User: Which residue stands out at this site?

Expert: An arginine on a target helix, where the starting binder brings together aromatic rings, an aspartate and an arginine of its own. The target is an amidoligase enzyme from Planctomycetota, possibly just one domain of it. All structures and binding effects here are computed estimates that experiments would have to confirm.

User: These are the sequences I have.

Target: MHANDIAFGIEIETHMPGNDRTPIGGYHNGLPVAWLPAGCKAERDGSIRTPAGRKPCEFVSPVLRGREGLQSVETAVDAIKDRGARVNESCGLHYAVMTIMWSR

Starting minibinder: DRDRDRDRDRDRDRDRLARRLRETFGPGPAALRIDVDLDESASEALPAPYRERYRQAVRDLRAAGASGDTERTIARLWALFRVIDAAR

Each round changes the best design so far, the template. Do L to K at position 17 and R to K at position 33 make it bind better?

Expert: No, predicted binding is far worse, and the template stays. Binder L17, on helix 1, lies against target L70 and E74, while R33, on the binder's strand, only grazes L93 to Y95. The variant has no reliable pose. A charge beside L70 may be costly, but the two changes cannot be separated.

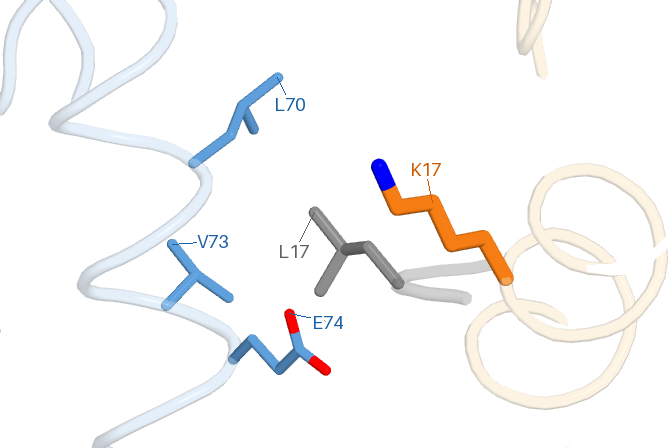
L to K at position 17, overlaid on the earlier pose near target L70, V73 and E74, with the old side chain gray, the new one orange and target residues blue. Here and below, any dashes link polar atoms that lie close in one sampled model; the discussion ignores those that don't recur across predictions.

User: Where does the variant with A to H at position 30 and L to Y at position 32 land relative to the template?

Expert: Below it in the predictions, so neither is kept. In the binder's loop, A30 skims target C91 to L93, and histidine finds no lasting partner. On the strand, L32 touches target H94 and Y95, whereas tyrosine meets L93, which also gains a backbone hydrogen bond to binder A31. The larger rings may displace this segment.

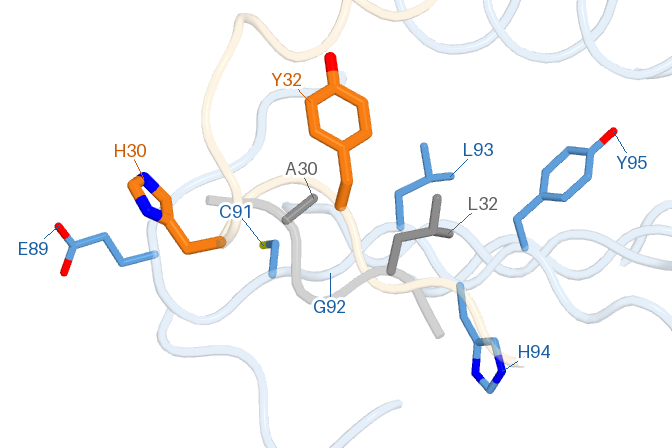
L to Y at position 32 and A to H at position 30, with target E89 and C91 to Y95.

User: How does the design fare with W to Y at position 78 and I to V at position 84?

Expert: It is predicted to fare better and becomes the template. Both sit on binder helix 4. W78 touches target R67 and L70, and tyrosine keeps only L70. I84 reaches target M1, H2, A3 and I6, and the shorter valine keeps M1 and H2. These losses do not explain the gain, and neither change can take the credit alone.

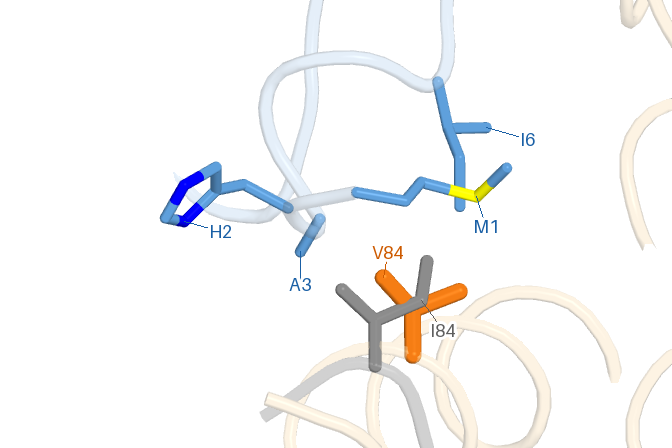
I to V at position 84, with target M1, H2, A3 and I6.

User: Do D to E at position 35 and A to V at position 42 improve binding?

Expert: No, the prediction is worse, and both are dropped. In the current template, binder D35 forms a backbone hydrogen bond with target G9, despite the like charge of E11 nearby. Glutamate only brushes target Y95 to M98, and binder V36 leaves target F8. On helix 2, valine rests on target M1 and W102, where alanine hardly reaches M1. The lost strand pairing probably outweighs that added contact.

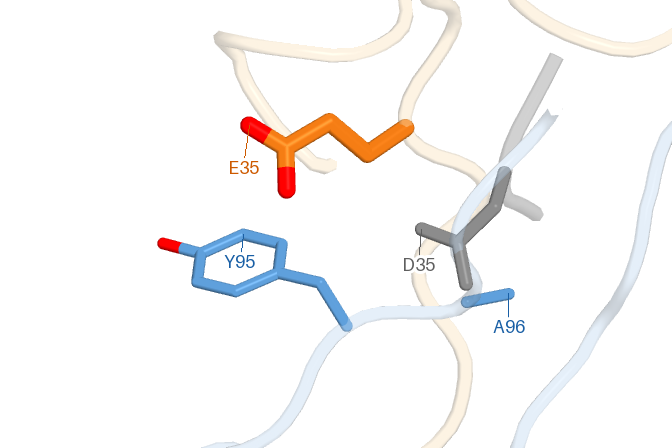
D to E at position 35, with the old binder overlaid on the new pose near target Y95 and A96.

User: Where do L to E at position 21 and V to L at position 84 leave the design?

Expert: Far below the template in predicted binding, so both are discarded. Binder L21, on helix 1, covers target V77, and V84 touches target M1 and H2. No dependable pose emerges for the variant. Pressing a carboxylate against valine is a plausible cost, though leucine's different branching could also matter.

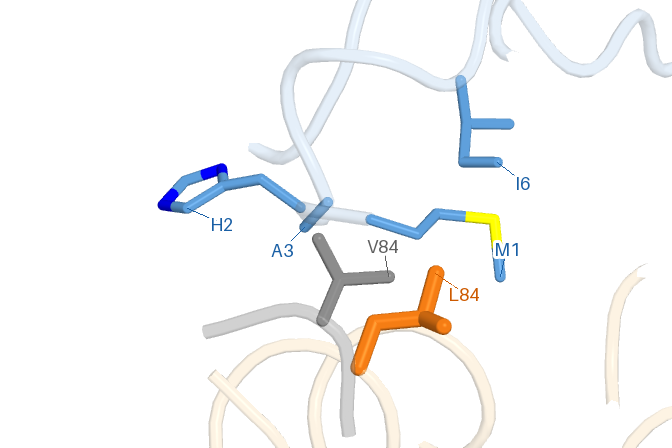
V to L at position 84, with target M1, H2, A3 and I6.

User: Briefly, how does A to M at position 63 fare?

Expert: About equally in the predictions, so the template stands. Neither side chain holds a steady target contact from this spot on binder helix 3. The extra hydrophobic length seems to have nothing to grip.

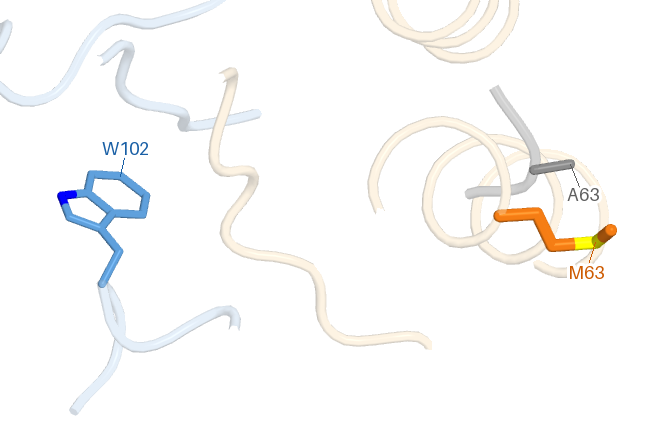
A to M at position 63, with target W102.

User: Is binding any better with L to I at position 46 and L to F at position 80?

Expert: No, it is predicted to be much worse, and neither carries forward. Binder L46, in a loop, meets target M1, and L80, on helix 4, meets I6. The variant cannot be placed with confidence. Both replacements are hydrophobic, so shape may be the problem at either position.

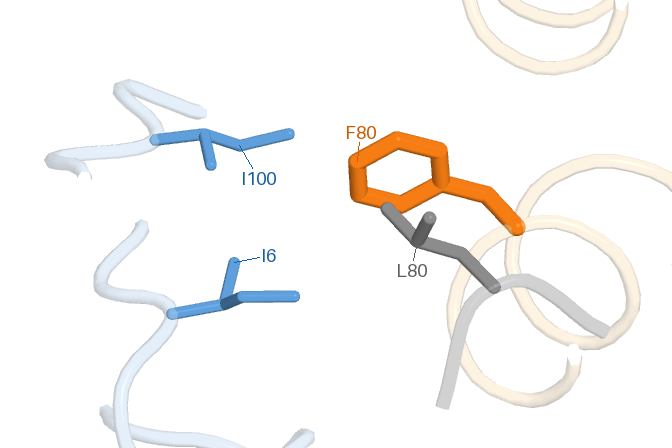
L to F at position 80, with target I6 and I100.

User: Where does Y to F at position 78 land?

Expert: Below the template, as modelled, so the binder keeps Y78. Both rings lie against target L70, and the contacts do not explain the drop. Only the hydroxyl differs, which suggests that a polar tip suits this position.

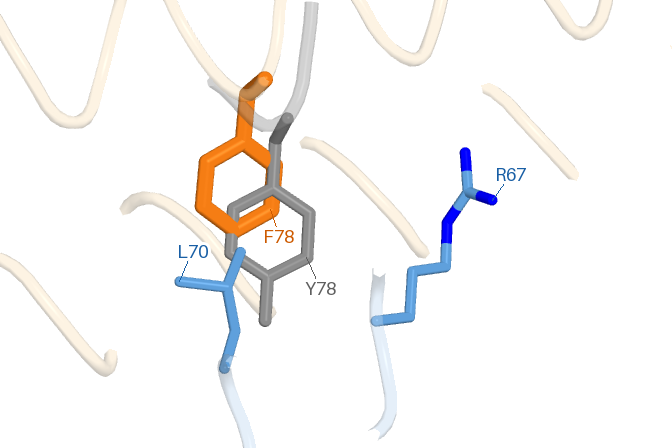
Y to F at position 78, with target R67 and L70.

User: How would you describe the variant with T to A at position 24 and V to R at position 84?

Expert: It is predicted to fare far worse, and the template is unchanged. Binder T24, on helix 1, touches target V77 and K81, while V84 sits against M1 and H2. The variant yields no trustworthy pose. Alanine offers less surface, and arginine brings a long, charged chain to a largely nonpolar patch, so either could be responsible.

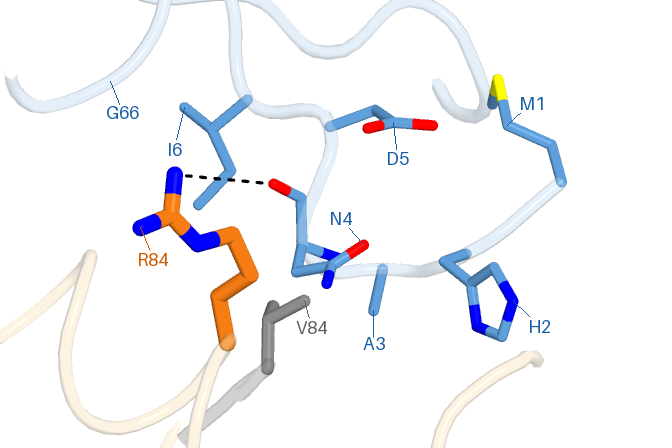
V to R at position 84, with target M1 to I6 and G66.

User: Does G to N at position 28 help the binder hold the target?

Expert: Yes, predicted binding goes up, and this is the new template. Glycine in this binder loop has no stable target contact. Asparagine hydrogen-bonds to the backbone of target N88, E89 and C91. Its amide can both donate and accept hydrogen bonds, which suits an exposed loop backbone and probably accounts for the gain.

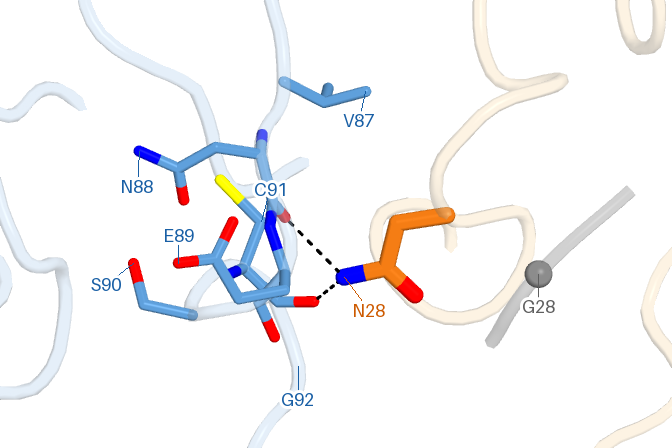
G to N at position 28, with the old binder overlaid on the new pose beside target V87 to G92.

User: Where does L to F at position 17 stand against the template?

Expert: Below it in the predictions, so L17 stays. The ring keeps target E74 but trades L70 for V73. Binder R16 and R20 also lose contacts with E74, including R20's salt bridge. The added bulk seems to disturb how helix 1 lies along the target helix.

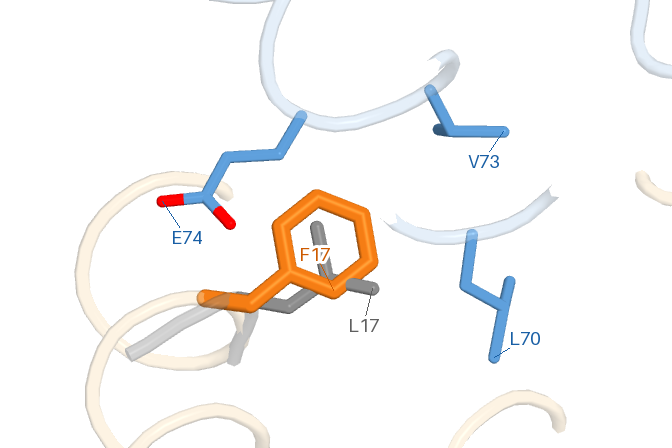
L to F at position 17, with target L70, V73 and E74.

User: How do P to A at position 27 and F to W at position 81 fare together?

Expert: Far worse by prediction, and both are set aside. Binder P27, in the loop, rests on target V87, which alanine scarcely reaches. F81, on helix 4, nestles among target A3, I6, G66, R67 and L70, and tryptophan loses I6. Target R67 also loses its contact with binder R10 and its salt bridge with D85. The larger ring may fit poorly, though losing proline's rigidity could contribute.

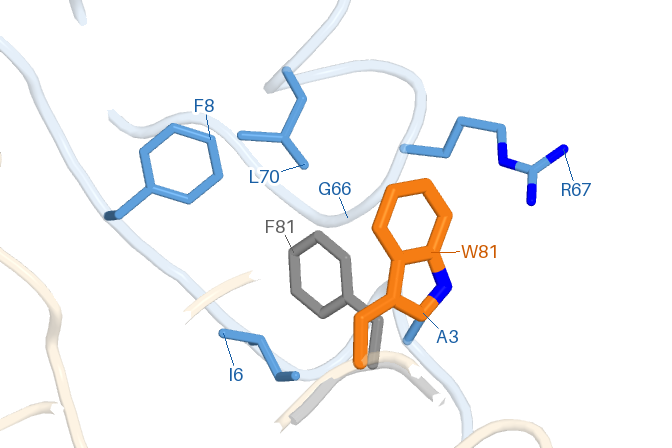
F to W at position 81, with target A3, I6, F8, G66, R67 and L70.

User: Do V to I at position 36 and V to I at position 84 strengthen binding?

Expert: Yes, the prediction improves, and the template takes both. On the binder's strand, position 36 stays against target F8. The restored I84 regains target A3 and I6 alongside M1 and H2. Elsewhere, binder R33 gains contact with target E11, while I34 loses I10. Slightly larger branched side chains plausibly fill these nonpolar patches better, but their separate shares are unknown.

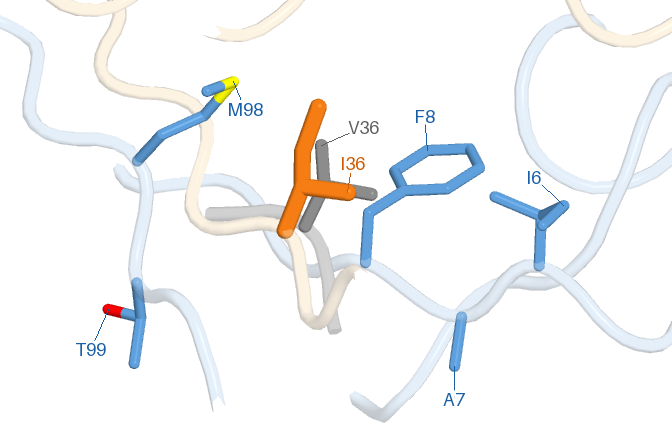
V to I at position 36, with target I6, A7, F8, M98 and T99.

User: Where does the design land with I to V at position 34 and T to S at position 70?

Expert: On par in the predictions, so the template remains. Valine on the strand keeps target F8, and binder position 70, on helix 4, has no persistent target contact either way. Binder L17 shifts from target L70 to V73, and L32 loses I10, while R20 gains contact with D78 and E23 forms a salt bridge with K81. These shifts may roughly cancel.

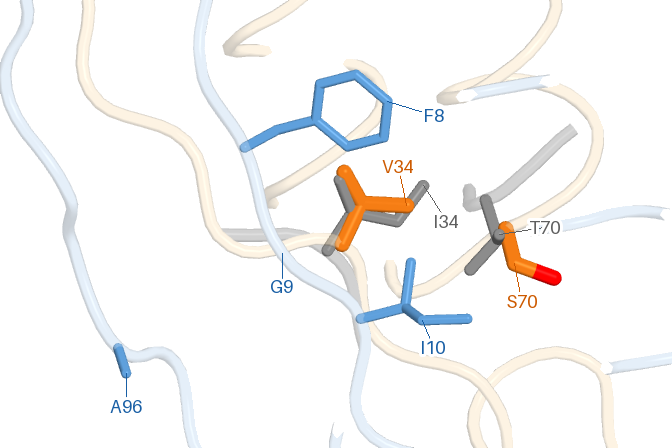
I to V at position 34 and T to S at position 70, with target F8, G9, I10 and A96.

User: How do A to L at position 18 and I to V at position 34 fare?

Expert: About equally, as computed, and neither is adopted. Position 18, on binder helix 1, stays clear of the target with either residue. V34 again holds target F8, which binder L77 now touches too. Position 34 appears to tolerate either branched side chain.

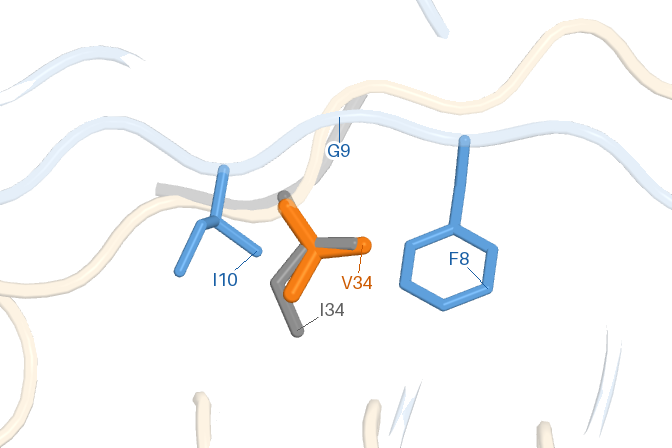
I to V at position 34, with target F8, G9 and I10.

User: Do R to L at position 33 and R to F at position 88 give better binding?

Expert: No, predicted binding is far worse, and the template holds. Binder R33 lies against target E11 and shares a backbone hydrogen bond with it, while R88, at the binder's tail, touches target H2. No convincing pose is found for the variant. Losing a positive charge beside E11 may hurt, but the tail change could too.

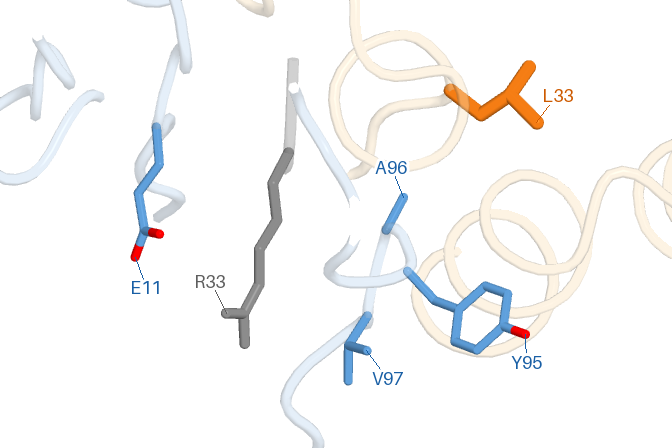
R to L at position 33, overlaid on the earlier pose near target E11, Y95, A96 and V97.

User: Which design is best overall?

Expert: The template from round 13, predicted to bind far better than the start, with a confidently modelled interface. It carries G to N at position 28, V to I at position 36 and W to Y at position 78, with position 84 back to isoleucine.

Its sequence: DRDRDRDRDRDRDRDRLARRLRETFGPNPAALRIDIDLDESASEALPAPYRERYRQAVRDLRAAGASGDTERTIARLYALFRVIDAAR

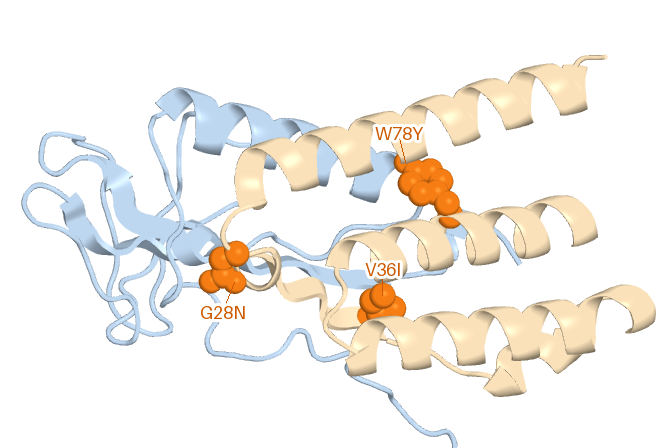
The whole final complex, with the target pale blue, the binder pale orange and side chains that differ from the start as orange spheres.

User: So what does this target want from a binder?

Expert: The predictions favor nonpolar side chains along the target helix: binder L17 on L70, and L21, T24 and F25 on V77. Salt bridges flank them, joining binder R16, R20 and D85 to target E74, D78 and R67, respectively. On binder helix 4, they favor tyrosine over phenylalanine at 78, with L80, F81 and I84 covering the patch around target I6.

They also favor a binder strand whose backbone pairs with target A7, G9 and E11, with branched hydrophobic residues at 34 and 36 against target F8. Just before that strand, binder N28 supplies an amide for the backbone of the target loop.

The clearest things to avoid are phenylalanine at binder position 17 and loss of the hydroxyl at 78. Paired changes also caution against charges at 17, 21 or 84, larger rings at 32, 80 or 81, and disturbing R33 or D35. Extra bulk at 18 or 63, without a target partner, brings no predicted benefit.